# Designing a nanobody against a TIGR03809 family protein

The target is a TIGR03809 family protein from Pseudolabrys taiwanensis, or possibly one domain of it. Its site combines a largely hydrophobic helical surface with a loop near the C-terminus.

Target: MVTDPFMAAFSRFSIEASARQWHALAERRVAAYLDMYRSGRWRHYYASQEEFAARMLDVIKVAKAFQQISGGPAPVLPDIQDVFREAA

Starting nanobody: QVQLQESGGGLVQAGGSLRLSCAASGSTSDIIVTGWYRQAPGKQREFVAISILGVTNYAGSVKGRFTISRDNAKNTVYLQMNSLEPEDTAVYYCNVDTLSGDYWGQGTQVTVSA

Modelled complex:
């Protein structure tokens, strides 16, 4: 199989551009979760503040993953299972 | 933009206590996550403590001895470290995550002598 160098470079550019779009969407989701917390609406969906905080951390980690793919720094947040499983 | 300034590290005997401070300045209104991490010589950086919208948790090795807290009026995050052990020797880093990005301090050295 022969890979066209122009197509390979164009594919990497497309992945990074898509990642920037997904990063922007993920950041808006983080902001929406923060608003849900501040308004109290989170209580309709989550049994405890700890459960909501775990989900919030997941949403933040997704945003950081897309930031990394788009050229940003590597994420360093802890694994949610390790952090909240020990609390159980 | 958020700038973080850490302080409070130093040399302490085993069994002693230290309180680390991490003063945040700049656009601090949307801080969502605050945390402390540490890196000992020859080891990877490891998680110590986290606070997510006021909900706290700790690495198992420090639970019961370390407490993360925050003074919103001063925009300062603290790590109270009690019953220190030589294994706690490391450079300690504070971290905050905001809607606009994540930010790190430069680190402060904690050395616990036997």
């Amino acid at each position: 199989m022969v890979t066209d160098p122009f197509m390979a470079a164009f594919s990497r550019f497309s992945i990074e551009a898509s990642a920037r779009q997904w990063h922007a969407l993920a950041e808006r989701r983080v902001a929406a979760y923060l608003d849900m917390y501040r308004s109290g609406r989170w209580r309709h969906y989550y049994a405890s503040q700890e459960e909501f905080a775990a989900r919030m951390l997941d949403v933040i980690k997704v945003a950081k993953a897309f930031q990394q793919i788009s050229g940003g720094p590597a994420p360093v947040l802890p694994d949610i299972q390790d952090v909240f499983r020990e609390a159980a | 933009q958020v700038q973080l300034q850490e302080s409070g590290g130093g040399l302490v005997q085993a069994g002693g206590s230290l309180r680390l401070s991490c003063a945040a300045s700049g656009s601090t209104s949307d801080i969502i996550v605050t945390g402390w991490y540490r890196q000992a010589p020859g080891k990877q950086r490891e998680f110590v403590a986290i606070s997510i919208l006021g909900v706290t948790n700790y690495a198992g090795s420090v639970k019961g001895r370390f407490t993360i807290s925050r003074d919103n009026a001063k925009n300062t995050v603290y790590l109270q470290m009690n019953s220190l052990e030589p294994e706690d020797t490391a450079v300690y880093y504070c971290n905050v995550d905001t809607l606009s990005g994540d930010y790190w301090g430069q680190g402060t050295q904690v050395t616990v002598s036997a």

Numbering is sequential along each chain, without antibody-specific conventions. However plausible they look, all structures and binding effects here are computed rather than measured.

Initially, the binder's CDR1 and CDR3 rest on the helices, forming salt bridges with target Arg38 and Lys64. CDR2 spans helices and loop, while framework aromatics cover target Val76 and Pro78. Each step edits the baseline, the best design so far.

1. D30M+Y58R is predicted to impair binding. Binder Asp30 loses the charge that pairs with target Arg38, and Tyr58, which has no steady contact, becomes positive. Losing the salt bridge may matter, but the variant cannot be placed reliably enough to tell.

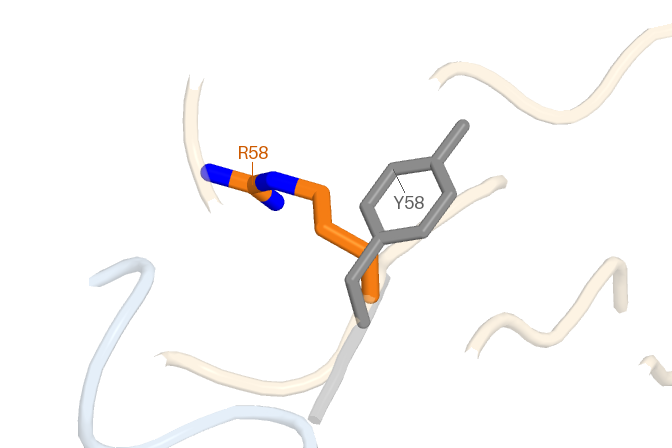
Y58R has no target residue near enough to draw; close-ups show old side chains in gray, new ones in orange and target residues in blue. Dashes in these pictures mark polar contacts in a single prediction; the text goes by what most predictions agree on, which may be fewer bonds.

2. I50V+N57V is expected to reduce affinity sharply. In the baseline, binder Ile50 rests against target Pro78 and Val83, and binder Asn57 hydrogen-bonds to that valine's backbone. The edits shorten one side chain and remove the other's polar group, probably loosening the hold on the loop.

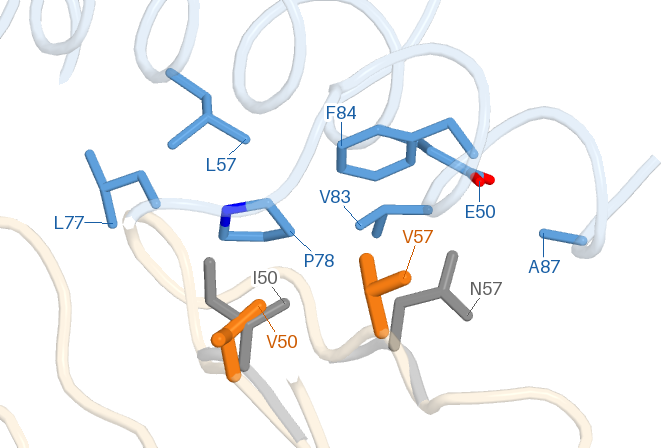
I50V+N57V overlaid on the baseline pose, near target Pro78 and Val83.

3. I50N+L53I is far inferior by the score. Asparagine brings a polar amide to the hydrophobic loop contact. Isoleucine reshapes binder Leu53, which lies against target Tyr37 and Phe52. With no dependable pose, either edit could be responsible.

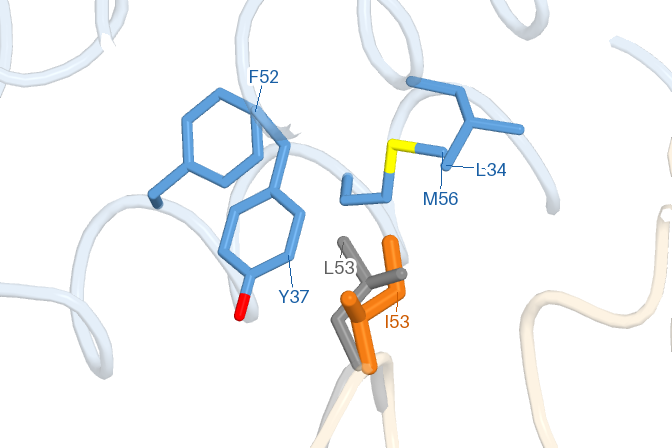
L53I overlaid on the baseline pose, near target Tyr37 and Phe52.

4. N57Y+L99M is predicted to stabilize the complex and becomes the baseline. Binder Tyr57 gives up asparagine's hydrogen bond but extends its contacts from target Val83 to Ile80 and Arg85. Binder Met99 keeps target Val30 and Ala31 while losing Leu34. Elsewhere, the framework gains contacts with target Val76 and Phe84, while CDR2 loses its Phe84 packing and a hydrogen bond to target Tyr37. The ring's broader coverage is a plausible benefit, though neither edit is tested alone.

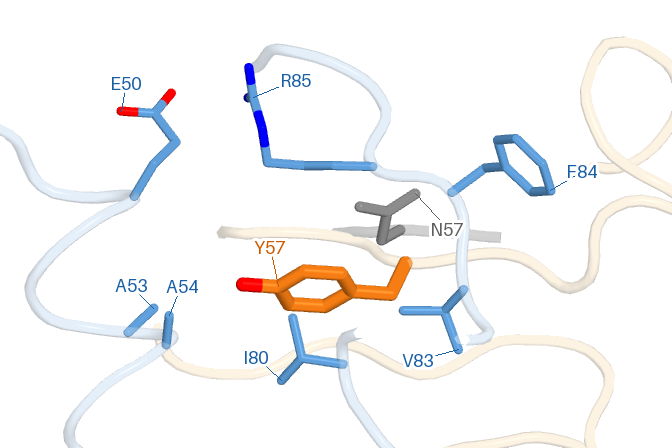
N57Y beside target Ile80, Val83 and Arg85.

5. With I50L+L53T+Y58D, a much weaker binder is expected. Leucine reshapes binder Ile50, now against target Leu57 and Pro78. Threonine puts a hydroxyl by target Tyr37, Phe52 and Met56. Binder Tyr58 now lies against target Glu86, which could repel an aspartate.

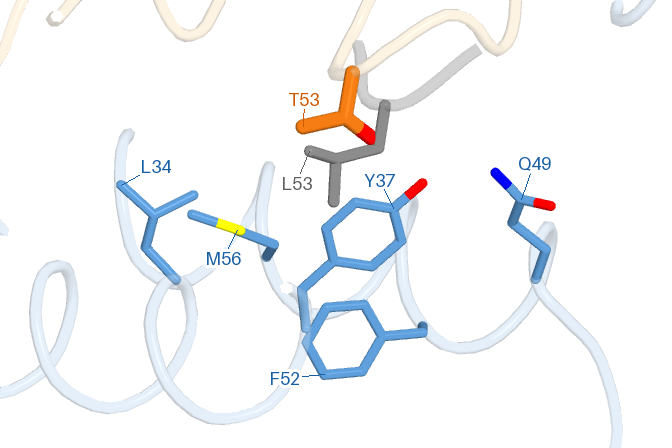
L53T overlaid on the baseline pose, near target Tyr37, Phe52 and Met56.

6. S29G+I32P+L53H is predicted to destabilize the complex greatly. Binder Ser29 and Ile32 only graze the target, but glycine and proline could change CDR1's backbone shape. Histidine adds a polar ring to the hydrophobic patch that binder Leu53 occupies.

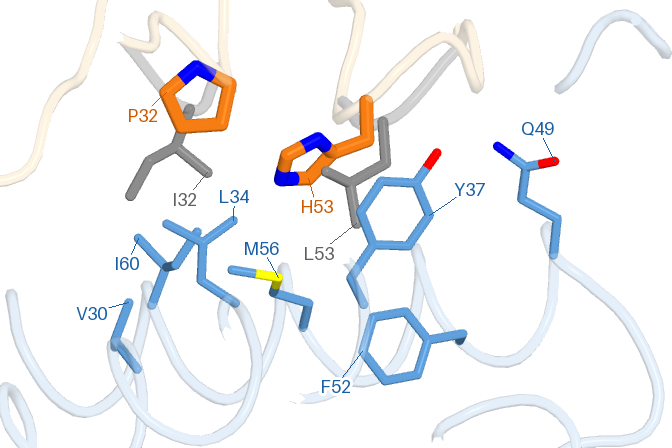
L53H and I32P overlaid on the baseline pose, near target Val30, Tyr37 and Ile60.

7. S29R+D102N is expected to reduce affinity considerably. The binder gains a positive charge near target Arg38 and loses the charge with which Asp102 pairs with target Lys64. Both changes look electrostatically unfavorable, although no trustworthy pose emerges to confirm this.

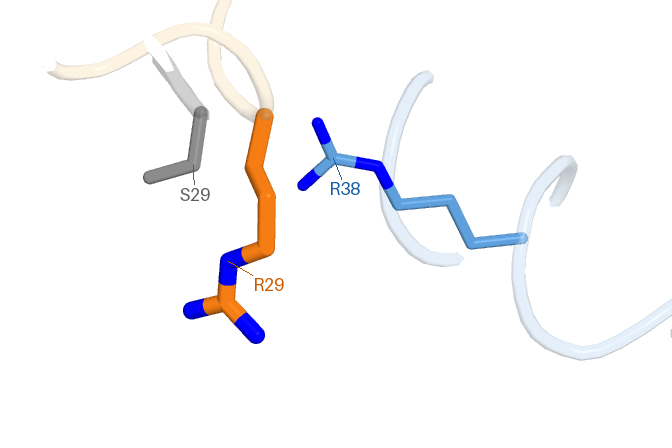
S29R beside target Arg38.

8. By the score, L53Q+G54F is far inferior. Glutamine makes the binder's contact with target Tyr37 and Phe52 polar. Binder Gly54 just brushes target Gln49, and replacing it with a bulky ring may strain the CDR2 turn.

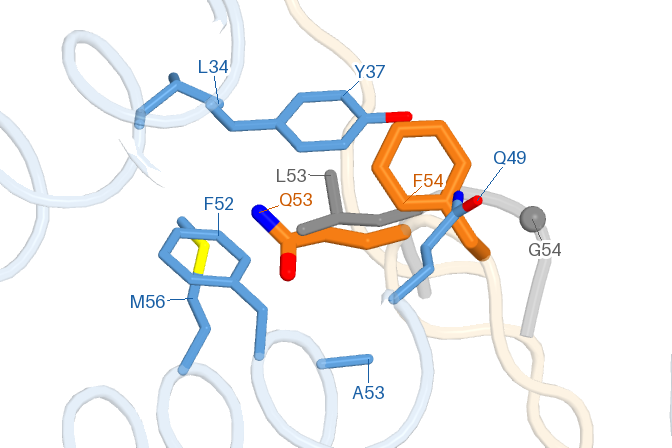
L53Q+G54F overlaid on the baseline pose, near target Tyr37, Gln49 and Phe52.

9. Y57I+D97M+D102Y is predicted to impair binding severely. The binder loses its ring on the target loop, along with both aspartates that pair with target Lys64. Leaving that lysine without an acidic partner may be costly, but the three edits cannot be separated.

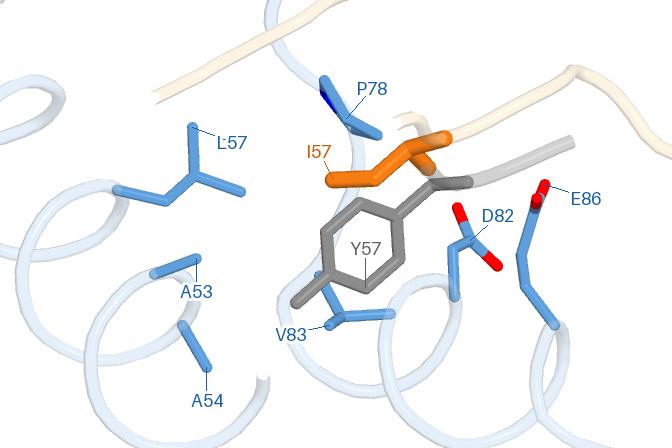
Y57I near target Ala53, Ala54 and Val83.

10. L53G+G54L+Y58L is expected to give a far weaker binder. Glycine removes the side chain covering target Tyr37, Phe52 and Met56, and a leucine one position later may be unable to replace it. The binder also loses the ring beside target Glu86.

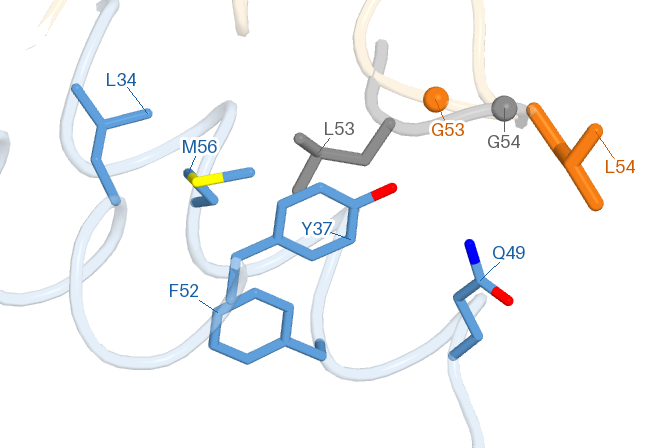
L53G and G54L near target Tyr37, Gln49 and Met56.

11. For I50T+L53Y, the prediction is a strongly destabilized complex. Threonine offers less hydrophobic surface to target Leu57 and Pro78, while tyrosine may be too large for the space binder Leu53 fills.

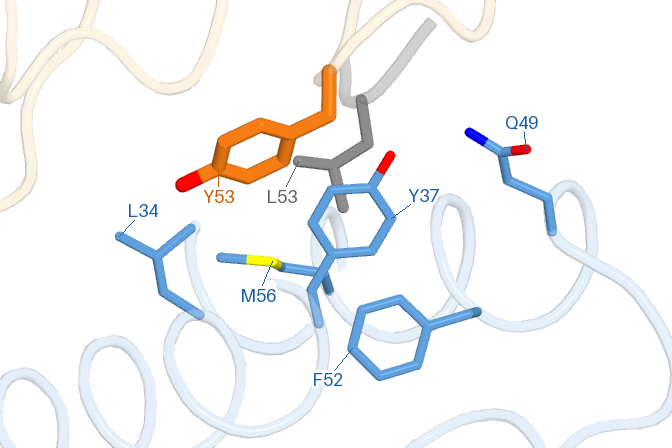
L53Y overlaid on the baseline pose, near target Tyr37, Phe52 and Met56.

12. I52F+L53R is expected to reduce affinity steeply. Binder Ile52 sits against target Met56 and Leu57, where a ring may crowd the helix. Arginine next door brings length and charge to a hydrophobic patch. The model finds no convincing placement, so both explanations are tentative.

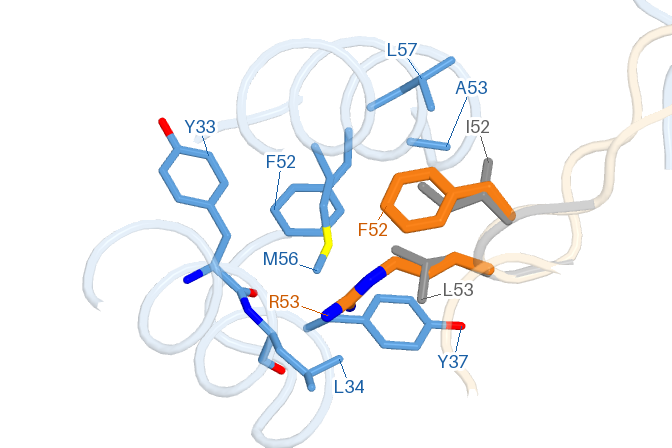
I52F+L53R overlaid on the baseline pose, near target Tyr37, Met56 and Leu57.

13. Y57L+Y58V is inferior by the score. Binder Leu57 touches target Val83 and Phe84 but loses Ile80 and Arg85. Binder Val58 merely skims target Val83, whereas tyrosine lies against Glu86 and shares a backbone hydrogen bond with Phe84. The rings seem to help hold the loop, perhaps also by positioning the backbone.

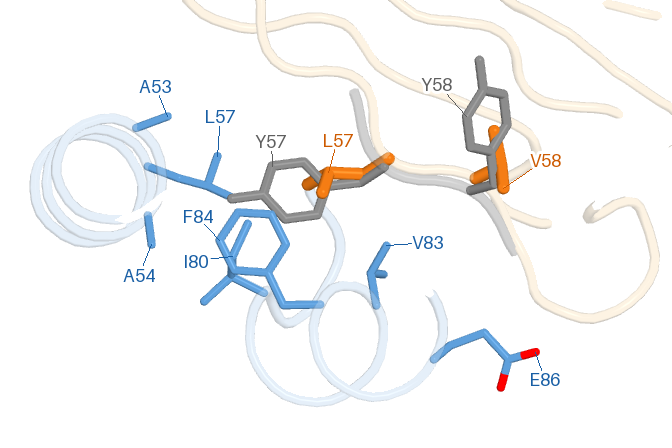
Y57L+Y58V near target Ile80, Val83, Phe84 and Glu86.

14. I32L+L53V+D97E is predicted to improve binding, and all three edits carry forward. Binder Leu32 turns glancing contacts into packing against target Val30, Leu34 and Ile60. Binder Val53 keeps leucine's partners, including the backbone hydrogen bond to target Gln49, and adds target Ala53. The longer binder Glu97 retains the salt bridge to target Lys64 and reaches Leu77, which binder Val33 now touches too. Preserving the chemistry while adjusting shape appears to tighten the fit, though no single edit can be credited.

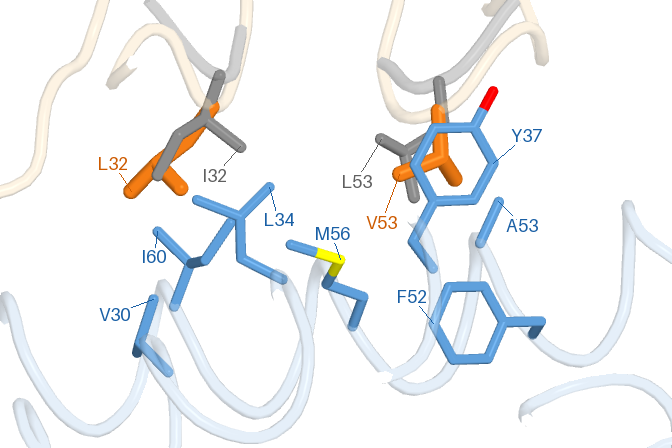
L53V and I32L among target Val30, Leu34, Tyr37, Phe52 and Ile60.

15. T56Q+G101D is expected to enhance affinity and becomes the new baseline. Binder Gln56 keeps threonine's backbone hydrogen bond to target Arg85. Binder Asp101 makes one to target Lys64, where glycine has no steady contact. Binder Ser100 and Tyr57 gain hydrogen bonds to target Gln67 and Ala54, respectively, while binder Asp102 loses its salt bridge. The added bonds may outweigh that loss, suggesting this particular salt bridge is dispensable.

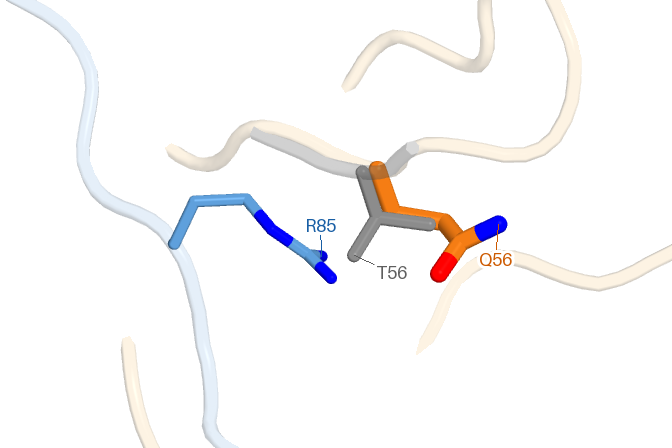
T56Q beside target Arg85.

16. S29T+V33I is predicted to destabilize the complex. Binder Ser29 by now has a backbone hydrogen bond to target Arg38, which threonine loses. Binder Ile33 adds target Ile60 to its Leu77 contact, but binder Tyr37 loses its packing with target Val76, and binder Tyr57 its bond to target Ala54. The extra bulk may nudge the binder out of position.

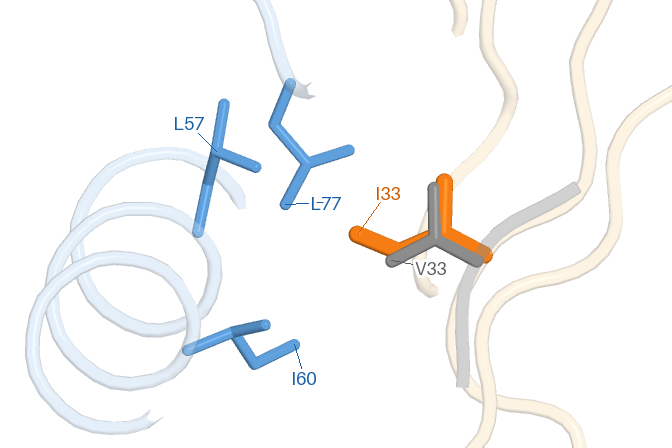
V33I near target Leu57, Ile60 and Leu77.

17. E97P+M99F is expected to be a much weaker binder. Proline removes the charge facing target Lys64 and constrains the binder's backbone. Phenylalanine replaces a flexible methionine lying across target Glu27, Val30 and Ala31. Either could disrupt CDR3, and the pose is too uncertain to say which.

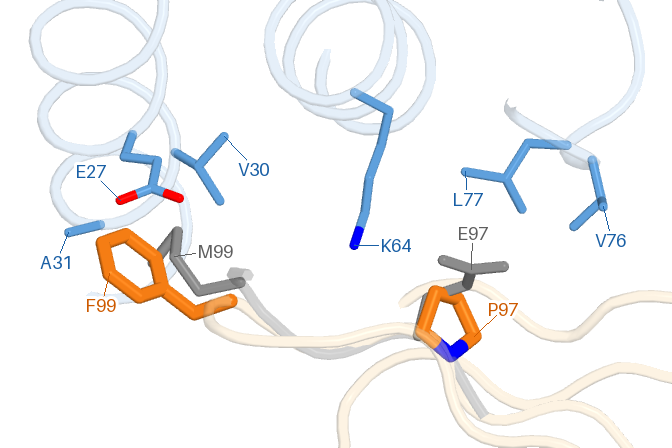
E97P+M99F overlaid on the baseline pose, near target Val30, Ala31 and Lys64.

The best design comes from step 15 and carries I32L+L53V+T56Q+N57Y+D97E+L99M+G101D. It is far superior to the start by the score, with a moderately confident predicted interface.

Final nanobody: QVQLQESGGGLVQAGGSLRLSCAASGSTSDILVTGWYRQAPGKQREFVAISIVGVQYYAGSVKGRFTISRDNAKNTVYLQMNSLEPEDTAVYYCNVETMSDDYWGQGTQVTVSA

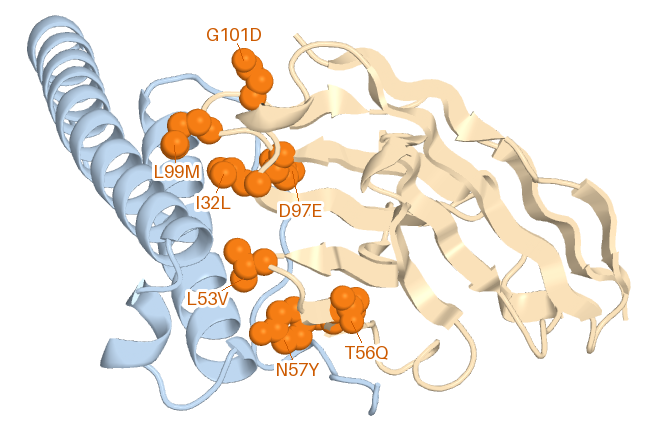
The final complex, with the target pale blue, the binder pale orange and side chains that differ from the start as orange spheres.

On this target's helices, the predictions favor aliphatic side chains of modest size: binder Leu32 against target Val30, Leu34 and Ile60, binder Ile52 against target Met56 and Leu57, and binder Val53 against target Tyr37 and Phe52. Binder Met99 suits the surface around target Ala31. Along the loop, they favor binder Ile50 beside target Pro78, tyrosines at binder positions 57 and 58, and the existing framework aromatics. Target Lys64 appears to want an acidic partner at binder position 97, supported by CDR3 backbone hydrogen bonds.

The predictions disfavor replacing binder Ile50, putting polar or bulky residues at binder position 53, enlarging binder Gly54, adding proline at binder position 32 or 97, and placing positive charge near target Arg38. Because every step combines edits, these preferences remain inferences.